# Reading an antibody's interface with a LysR-type domain

The surface this antibody covers is mostly helical, with charged side chains surrounding a small patch of alanine and valine, and an N-terminal loop alongside. It belongs to a bacterial HTH lysR-type domain-containing protein.

Target sequence: MKPKIHVMLCDDIGERFFGEGPCRLLHRIEETGSLRAAAQAMGLSYSKALRMVKRAEKELGFALTRKTIGGRGGGGSTLTDEARNFMERYEAYRDACVQTDRELYYKFFPGER

Starting antibody Fv: VH: QVQLVQSGAEVKKPGSSVKVSCKASGGIRRVRQLSWVRQAPGQGLEWMGWIYPVSGYTNYAQKFQGRVIITADESSNTAYMELNSLKSEDTAVYYCAKSLPYYSDSSYYSTLGALDIWGQGTMVTVSS VL: DIVLTQTPLSLPVSLGDQASISCRSSQSLVDSYDNTLLHWYLQKPGQSPKLLIYKVSNRYSGVPDRFSGSGSGTDFTLKISRVEAEDLGVYFCSQAVQPPPYTFGAGTKLELK

This is the structural model for those sequences.
């Protein structure tokens, strides 16, 4: 028997706006340079992926992506610095939760060692 | 890629303290989790604790609880490990090492506890 | 704490030999997220440890394909298909399924006959 948790971020009324899904989408945008390609890689429609990003931006109060215009290699999308900083904090927080959950589990179920 | 550069060797007397630094050349914010690991002469590796530099959140091995303090300073991109009440048994090389991040579509798990980048080590000798 | 038992503790070889190192765990190293958190390191004389293999069988960036890892649950093996002079040193397995603490095997010294 082993503990498992999922970490999501909610607004002040308890509605989800961020978590593993949106974070993975942002990683795919960084990798591919395109929201459309990132959505396709995750099996999401473009419109659903866009709603995920916009929902998170609304709650966070800053942009997560920016358009790149047709310079070297053409146009597309990339992450903002604010997005990269937020993802680093979210991922560290989620990781710390997972690690602490394992430690707490053994305190509440000590016979399972 | 991040590089970790540690402070120089130290010789200490029993009962004193040591503070070893670990500078992250690519920035301490990009180090999700940093561990301190020591190796006594001719011995194996012993994990001491970790820090999440973004928040300062720490966890220590029970053996070192109460004697070790791990900190991070974003402005200098440097982590520190302070070990108090030194004993001759604390003579070792002290390493800082960062965790390897991991992402997968089926199992999103951001740290595997694999230590991919290590500092060069800091020899701390405790003798009277 | 999870105990990792490495065998042999000393492994004399000739260059070009195949080498095989065992790591046995006191408990399963499979976490709640279906990851097997067993890793391998090489420490060459006078150097810090270097990551070779993570999650049983995944070679870290820059690690030659003569290194391979295998195993499941509690029994793991690192193989070197043809030992080269640069492969000499001490090999450690480690587990990360139960922090605190992360634990290491006692090491296997790969040395010339």
């Amino acid at each position: 028997m082993k503990p498992k948790i999922h970490v999501m971020l909610c607004d002040d009324i308890g509605e989800r706006f961020f978590g593993e899904g949106p974070c993975r989408l942002l990683h795919r945008i960084e990798e591919t340079g395109s929201l459309r390609a990132a959505a396709q890689a995750m099996g999401l429609s473009y419109s659903k992926a866009l709603r995920m990003v916009k929902r998170a931006e609304k709650e966070l109060g800053f942009a997560l992506t920016r358009k790149t215009i047709g310079g070297r290699g053409g146009g597309g999308s990339t992450l903002t610095d604010e997005a990269r900083n937020f993802m680093e904090r979210y991922e560290a927080y989620r990781d710390a939760c997972v690690q602490t959950d394992r430690e707490l589990y053994y305190k509440f179920f000590p016979g399972e060692r | 890629q991040v590089q970790l550069v540690q402070s120089g060797a130290e010789v200490k007397k029993p009962g004193s303290s040591v503070k070893v630094s670990c500078k992250a050349s690519g920035g301490i914010r990009r180090v999700r989790q940093l561990s301190w690991v020591r190796q006594a002469p001719g011995q194996g590796l012993e994990w001491m604790g970790w820090i999440y530099p973004v928040s300062g959140y720490t966890n220590y091995a029970q053996k070192f609880q109460g004697r070790v303090i791990i900190t991070a300073d974003e402005s200098s991109n440097t982590a520190y490990m302070e070990l108090n009440s030194l004993k001759s048994e604390d003579t070792a090389v002290y390493y800082c090492a960062k965790s390897l991040p991991y992402y997968s579509d089926s199992s999103y798990y951001s740290t595997l506890g694999a230590l991919d980048i290590w500092g060069q080590g800091t020899m701390v000798t405790v003798s009277s | 704490d999870i105990v990792l038992t490495q065998t042999p503790l000393s492994l004399p070889v000739s260059l070009g030999d195949q080498a095989s190192i065992s790591c046995r765990s006191s408990q399963s190293l499979v976490d709640s997220y279906d990851n097997t958190l067993l890793h391998w390191y090489l420490q060459k004389p006078g150097q810090s440890p270097k990551l070779l293999i993570y999650k049983v069988s995944n070679r870290y960036s820059g690690v030659p394909d003569r290194f391979s890892g295998s195993g499941s649950g509690t029994d793991f093996t690192l193989k070197i298909s043809r030992v080269e002079a640069e492969d000499l040193g001490v090999y450690f397995c480690s587990q990360a399924v139960q922090p605190p603490p992360y634990t290491f095997g006692a090491g296997t010294k790969l040395e010339l006959k």

Every structure and binding effect described here comes from computational prediction, not laboratory measurement. Antibody residues carry H: or L: for the heavy or light chain and are numbered sequentially along each; target residues have no prefix.

At the start, H:Y52 and H:Y57 cover A96, while H:R32, H:D105 and L:D31 form salt bridges with E91, R28 and R102, respectively. Each variant is built on and compared with the working design, the best so far.

## H:R29F + H:V54I

Is it true that these mutations would leave binding unaffected?

Prediction: No, binding would rise.

In CDR-H1, H:R29 only grazes E88, and phenylalanine finds no lasting partner. In CDR-H2, H:I54 rests against R89 as valine does. The larger side chain may fit better there, but the contacts do not explain the gain. This variant becomes the working design.

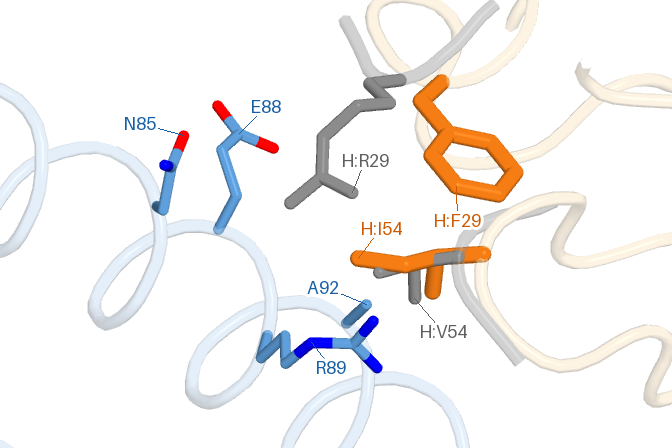
H:V54I and H:R29F are shown with N85, E88, R89 and A92, with old side chains gray, new ones orange and target residues blue. Throughout, dashed lines are the polar contacts of just the one model drawn; the text counts only contacts that most of the models share.

## H:Y52W + H:N59S + L:Y33D

These mutations would impair recognition of the target. True?

Prediction: True, and severely.

Beforehand, H:Y52 lies against D95 and A96 and hydrogen-bonds to D95, while H:N59 bonds to E103. L:Y33 covers K4 and V98 and bonds to the I5 backbone. The variant cannot be placed reliably, so its contacts are unknown, but disturbing these separate footholds together is plausibly too much. It is discarded.

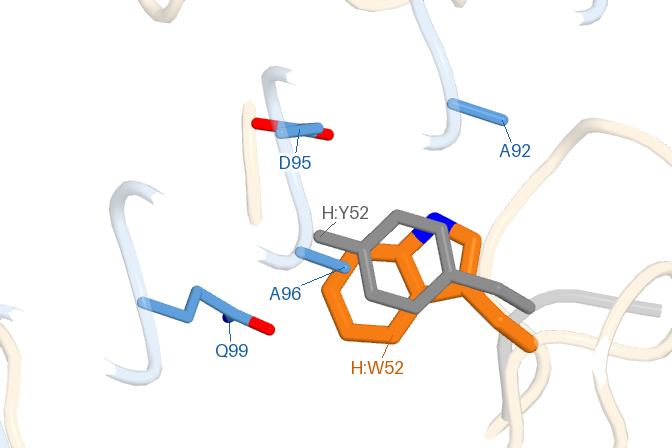
H:Y52W is shown with A92, D95, A96 and Q99.

## H:Q33I + H:Y103E + L:Q27E

Is this variant a stronger binder than the working design, or a weaker one?

Prediction: A much weaker one.

H:Q33 only brushes D95 and Q99, L:Q27 skims R113, and H:Y103 has no consistent contact in the working design. The variant has no dependable pose, and such light contacts leave the loss unexplained. The working design stands.

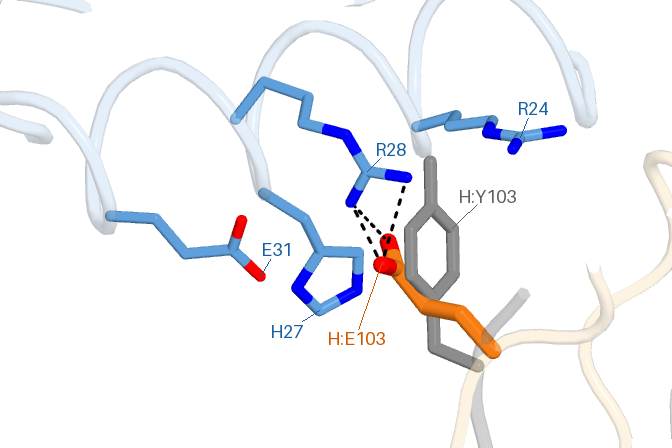
H:Y103E is shown with R24, H27, R28 and E31.

## H:I54V + H:Y109V + L:L37N

Should these mutations go into affinity maturation?

Prediction: No; they seem to undermine binding badly.

H:V54 still meets R89, and L:N37 gives up only a faint touch on R102. In CDR-H3, valine loses the packing of H:Y109 against H27 and E91. Nearby, H:Y108 leaves R94 and H:T111 loses its hydrogen bonds to D95, although H:Y102 reaches E91. The large ring may help seat the whole loop.

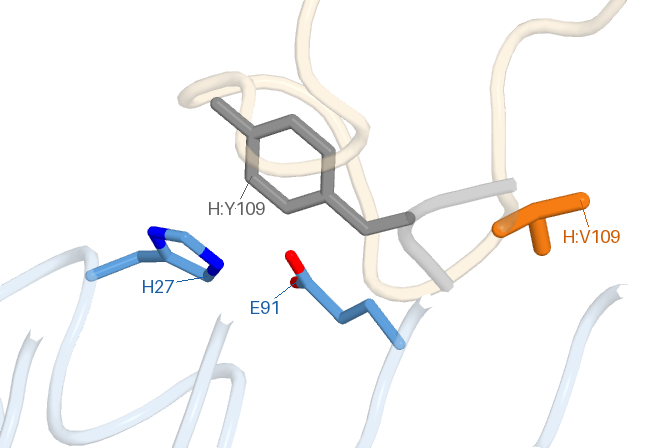
H:Y109V is shown with H27 and E91.

## H:W50T + H:Y52W + H:Y109H

Would binding be unaffected by these mutations?

Prediction: No, it would drop sharply.

H:W50 scarcely reaches Q99, but H:Y52 holds D95 and A96, and H:Y109 lies against H27 and E91. No trustworthy arrangement emerges for the variant. Both tyrosine replacements are aromatic, so ring size and polar group placement may matter, though losing the bulk of H:W50 could also be responsible. Nothing is kept.

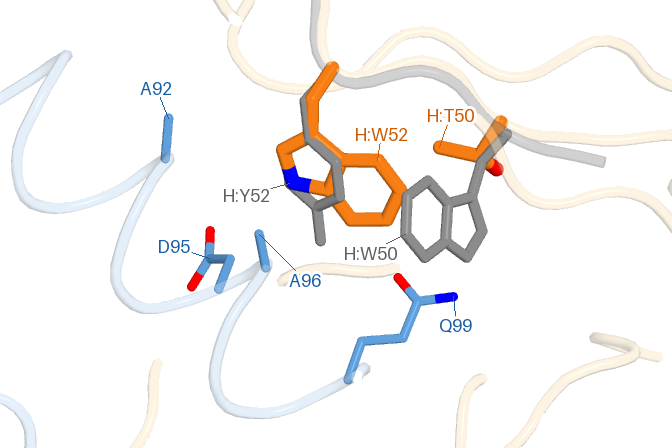
H:Y52W and H:W50T are shown with A92, D95, A96 and Q99.

## H:S55A + H:L112G

This pair would impair recognition. True?

Prediction: Not true; recognition would improve.

Neither position holds the target before or after, but CDR-H3 rearranges. H:Y108 moves from R94 to R24, H:Y109 leaves H27 for E20 and R94, and H:T111 loses a backbone hydrogen bond to Q99. Glycine's flexibility may let the loop settle better, although its effect cannot be separated from the alanine's. Both enter the working design.

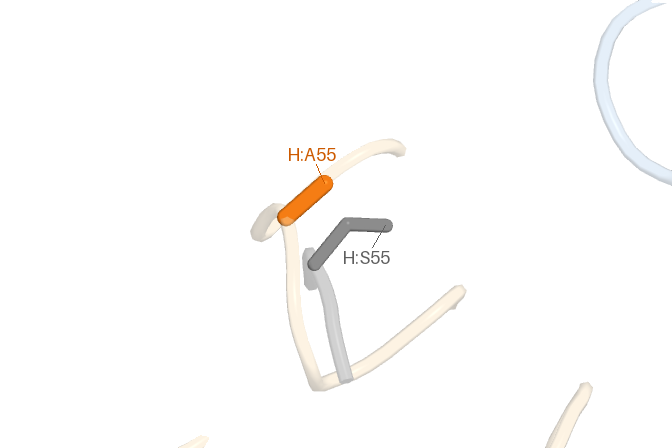
H:S55A is shown, with no target residue close enough to draw.

## H:R32K + H:Y102L + H:Y108E

Which describes this variant better: stronger than the working design, or weaker?

Prediction: Weaker.

H:K32 turns a now marginal contact with E91 into a salt bridge, and H:L102 gains packing against D95. However, H:Y108 lies against C23 and R24 and hydrogen-bonds to R24 and the E20 backbone, and glutamate keeps none of this. That loss probably outweighs the gains, and the variant is dropped.

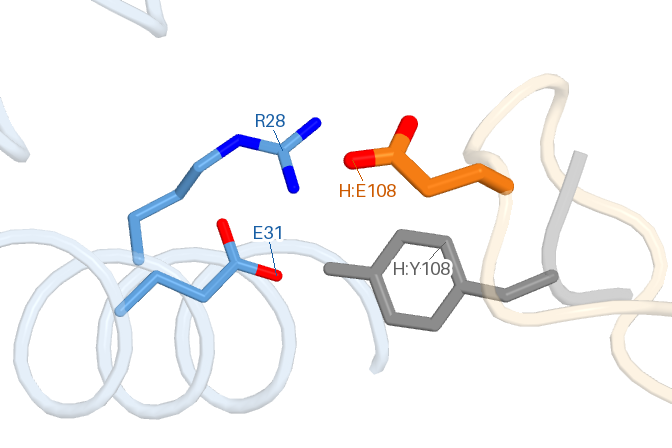
H:Y108E is shown with R28 and E31, with the old binder laid onto the new pose.

## H:F29D + H:Y103P + L:Y33S

Do these mutations belong in affinity maturation?

Prediction: No; they seem to weaken binding.

H:D29, like phenylalanine, has no stable partner. H:Y103 by now leans on H27 and E31 and hydrogen-bonds to R28, all lost with proline. L:S33 merely grazes K4, giving up V98 and the I5 backbone. New contacts from L:Q27 to R113 and L:P99 to Q99 apparently cannot replace the broad tyrosine rings.

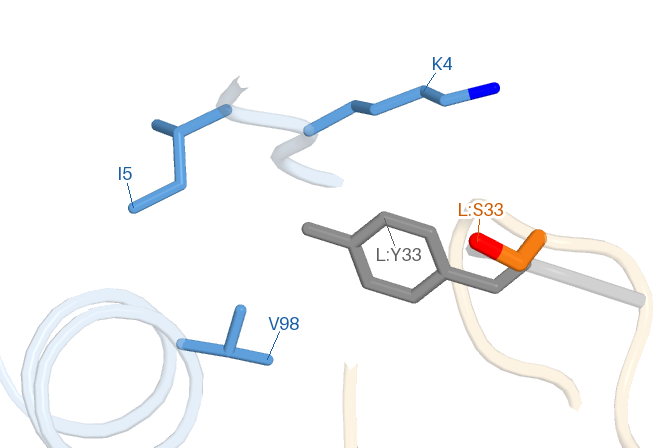
L:Y33S is shown with K4, I5 and V98.

## H:S110G + L:S32A

Is it true that replacing these serines would leave binding unchanged?

Prediction: No, binding would fall.

L:A32 still touches K4 but lacks the hydroxyl that bonds to the P3 backbone. H:G110 loses slight contacts with R94, D95 and R102. Elsewhere, H:V31 gains E88 and H:Y102 replaces H:T111 in packing against D95, while H:R30 approaches the similarly positive R89. Either the missing bond or this repulsion could contribute. Both serines stay.

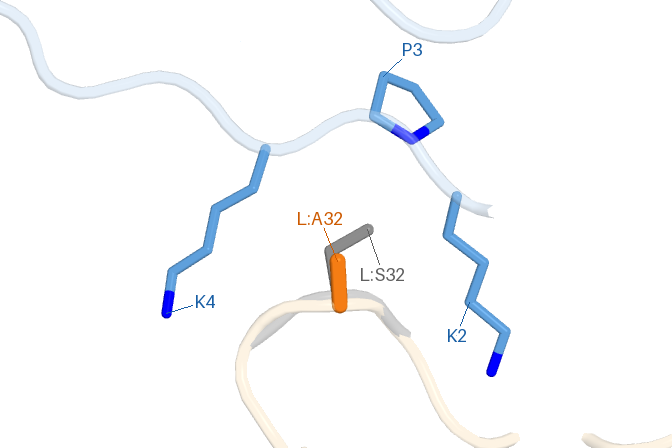
L:S32A is shown with K2, P3 and K4.

## H:Y57K + H:Y103R + H:Y108D

Exchanging these tyrosines for charged residues would impair recognition. True?

Prediction: True, by a wide margin.

H:K57 trades A96 packing and a T100 hydrogen bond for a salt bridge with E103. H:R103 bonds to H27 but loses R28 and E31, and H:D108 disengages. The antibody shifts: H:S104 gains contacts, while H:Y52 packing on D95, H:I54 packing on R89 and the H:N59 bond to E103 disappear. Even on this charged surface, charges seem poor substitutes for rings. The variant is set aside.

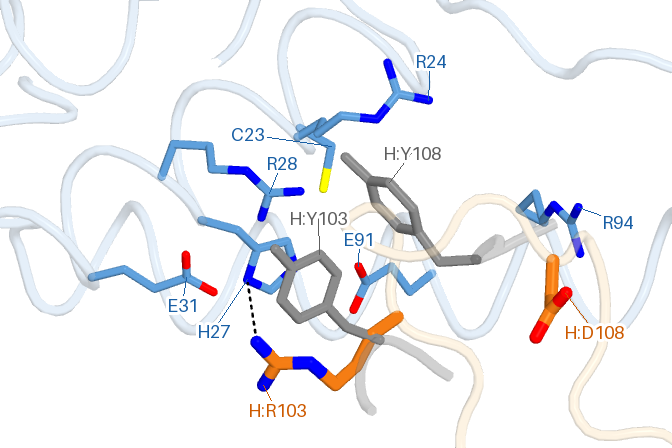
H:Y103R and H:Y108D are shown with C23, R24, H27, R28, E31, E91 and R94.

## H:Y52D + H:Y108M

Does this pair make a stronger binder or a weaker one?

Prediction: A far weaker one.

The variant has no reliable placement, so any explanation is inference. Aspartate removes the ring covering A96 and could repel D95, while methionine lacks the hydroxyl that H:Y108 offers to E20 and R24. The working design keeps both tyrosines.

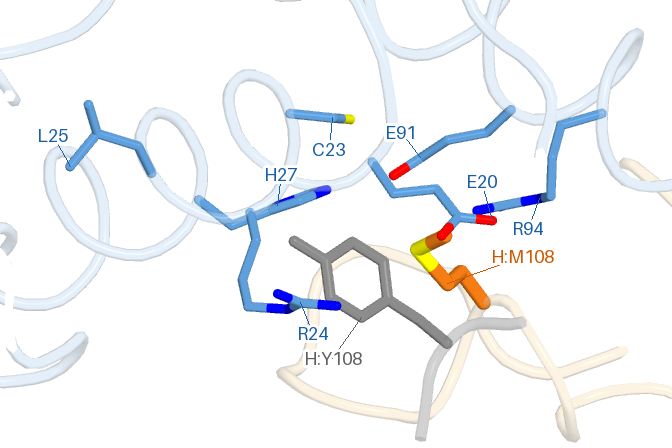
H:Y108M is shown with target residues including E20, C23, R24 and H27.

## H:F29M + L:D31Q

Should this pair be taken into affinity maturation?

Prediction: No; it seems to erode binding greatly.

H:M29 remains without a steady partner. L:Q31 still touches R102 and makes a backbone hydrogen bond, but a neutral amide cannot preserve aspartate's salt bridge. Contacts also vanish from H:Y52 to A96, H:Y57 to T100 and H:Y109 to E20, suggesting that the charge pair helps position the antibody.

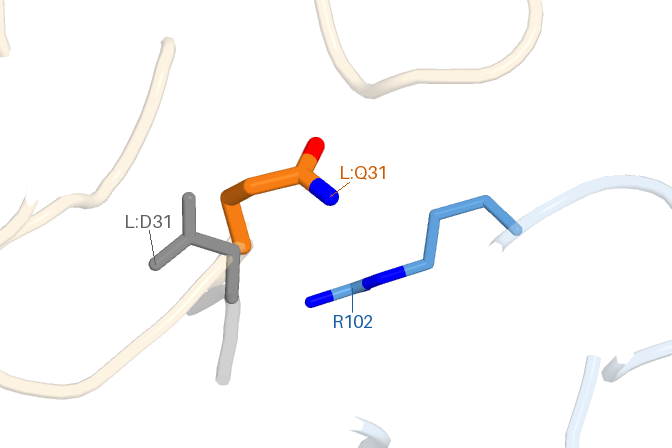
L:D31Q is shown with R102.

## H:R32M + H:Y109F

Would these mutations leave binding as it is?

Prediction: No, it would fall steeply.

H:F109 keeps its packing against E20 and R94 and its backbone bond to R94, but loses the hydrogen bond to E20. H:M32 removes a positive charge lightly touching E91. H:I28 and H:V31 gain packing around E88, while H:Y52 loses packing against D95. The hydroxyl, the charge or both may matter. Neither mutation is kept.

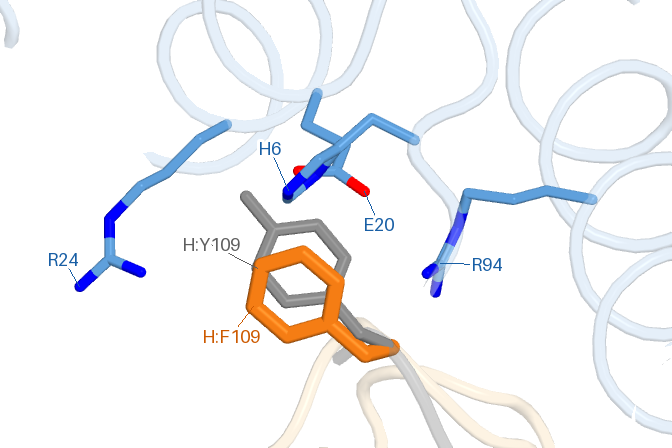
H:Y109F is shown with H6, E20, R24 and R94.

## H:P101K + L:V30E + L:V56A

These mutations would impair recognition. True?

Prediction: Not true; recognition would improve.

Where proline has no regular contact, H:K101 forms a salt bridge with E88. L:E30 preserves valine's backbone hydrogen bond to K2, and L:S32 gains a bond to the K2 backbone. Neither L:V56 nor L:A56 engages the target. Better charge matching is a plausible reason, though no mutation is tested alone. All three are carried forward.

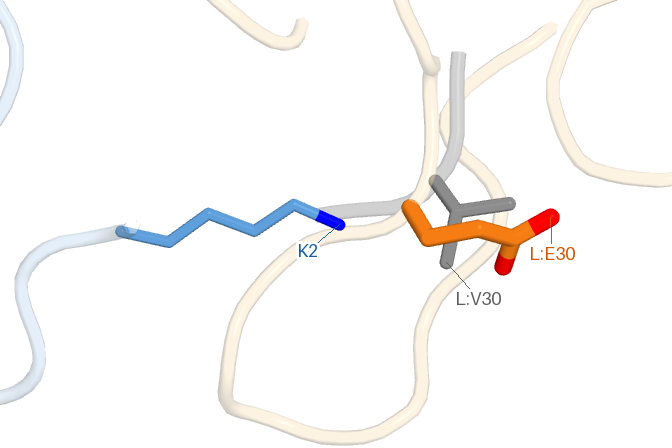
L:V30E is shown with K2.

## What this target wants

The best design overall combines H:R29F + H:V54I + H:S55A + H:P101K + H:L112G + L:V30E + L:V56A. It is predicted to bind far better than the start, with a confidently modelled interface.

Final sequence: VH: QVQLVQSGAEVKKPGSSVKVSCKASGGIFRVRQLSWVRQAPGQGLEWMGWIYPIAGYTNYAQKFQGRVIITADESSNTAYMELNSLKSEDTAVYYCAKSLKYYSDSSYYSTGGALDIWGQGTMVTVSS VL: DIVLTQTPLSLPVSLGDQASISCRSSQSLEDSYDNTLLHWYLQKPGQSPKLLIYKASNRYSGVPDRFSGSGSGTDFTLKISRVEAEDLGVYFCSQAVQPPPYTFGAGTKLELK

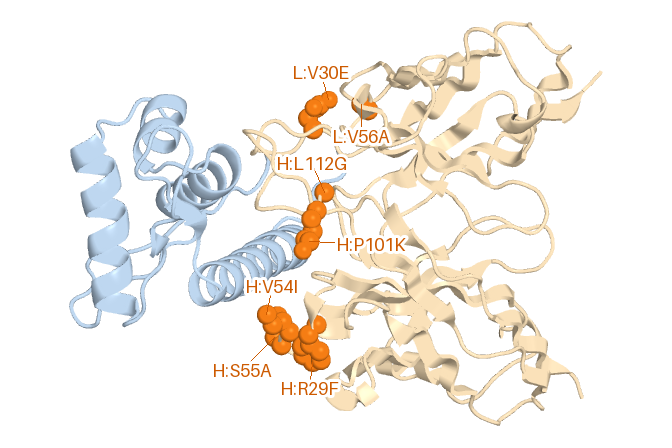
The final complex shows the target in pale blue and the binder in pale orange, with side chains that differ from the start as orange spheres.

The predictions favor tyrosines across the interface: H:Y52 and H:Y57 over D95, A96 and T100; H:Y103, H:Y108 and H:Y109 along E20, R24, H27 and R94; and L:Y33 against K4 and V98. Around them, they favor positive H:R32 and H:K101 facing the E88 and E91 patch, acidic H:D105 and L:D31 facing R28 and R102, and the small hydroxyl of L:S32 against the N-terminal backbone.

Because the mutations come in groups, these preferences remain inferences. The predictions disfavor replacing the contacting tyrosines, even with other aromatics, or neutralizing H:R32 or L:D31. Modelled gains come mostly from positions with little initial side-chain contact, with the main contacting residues preserved.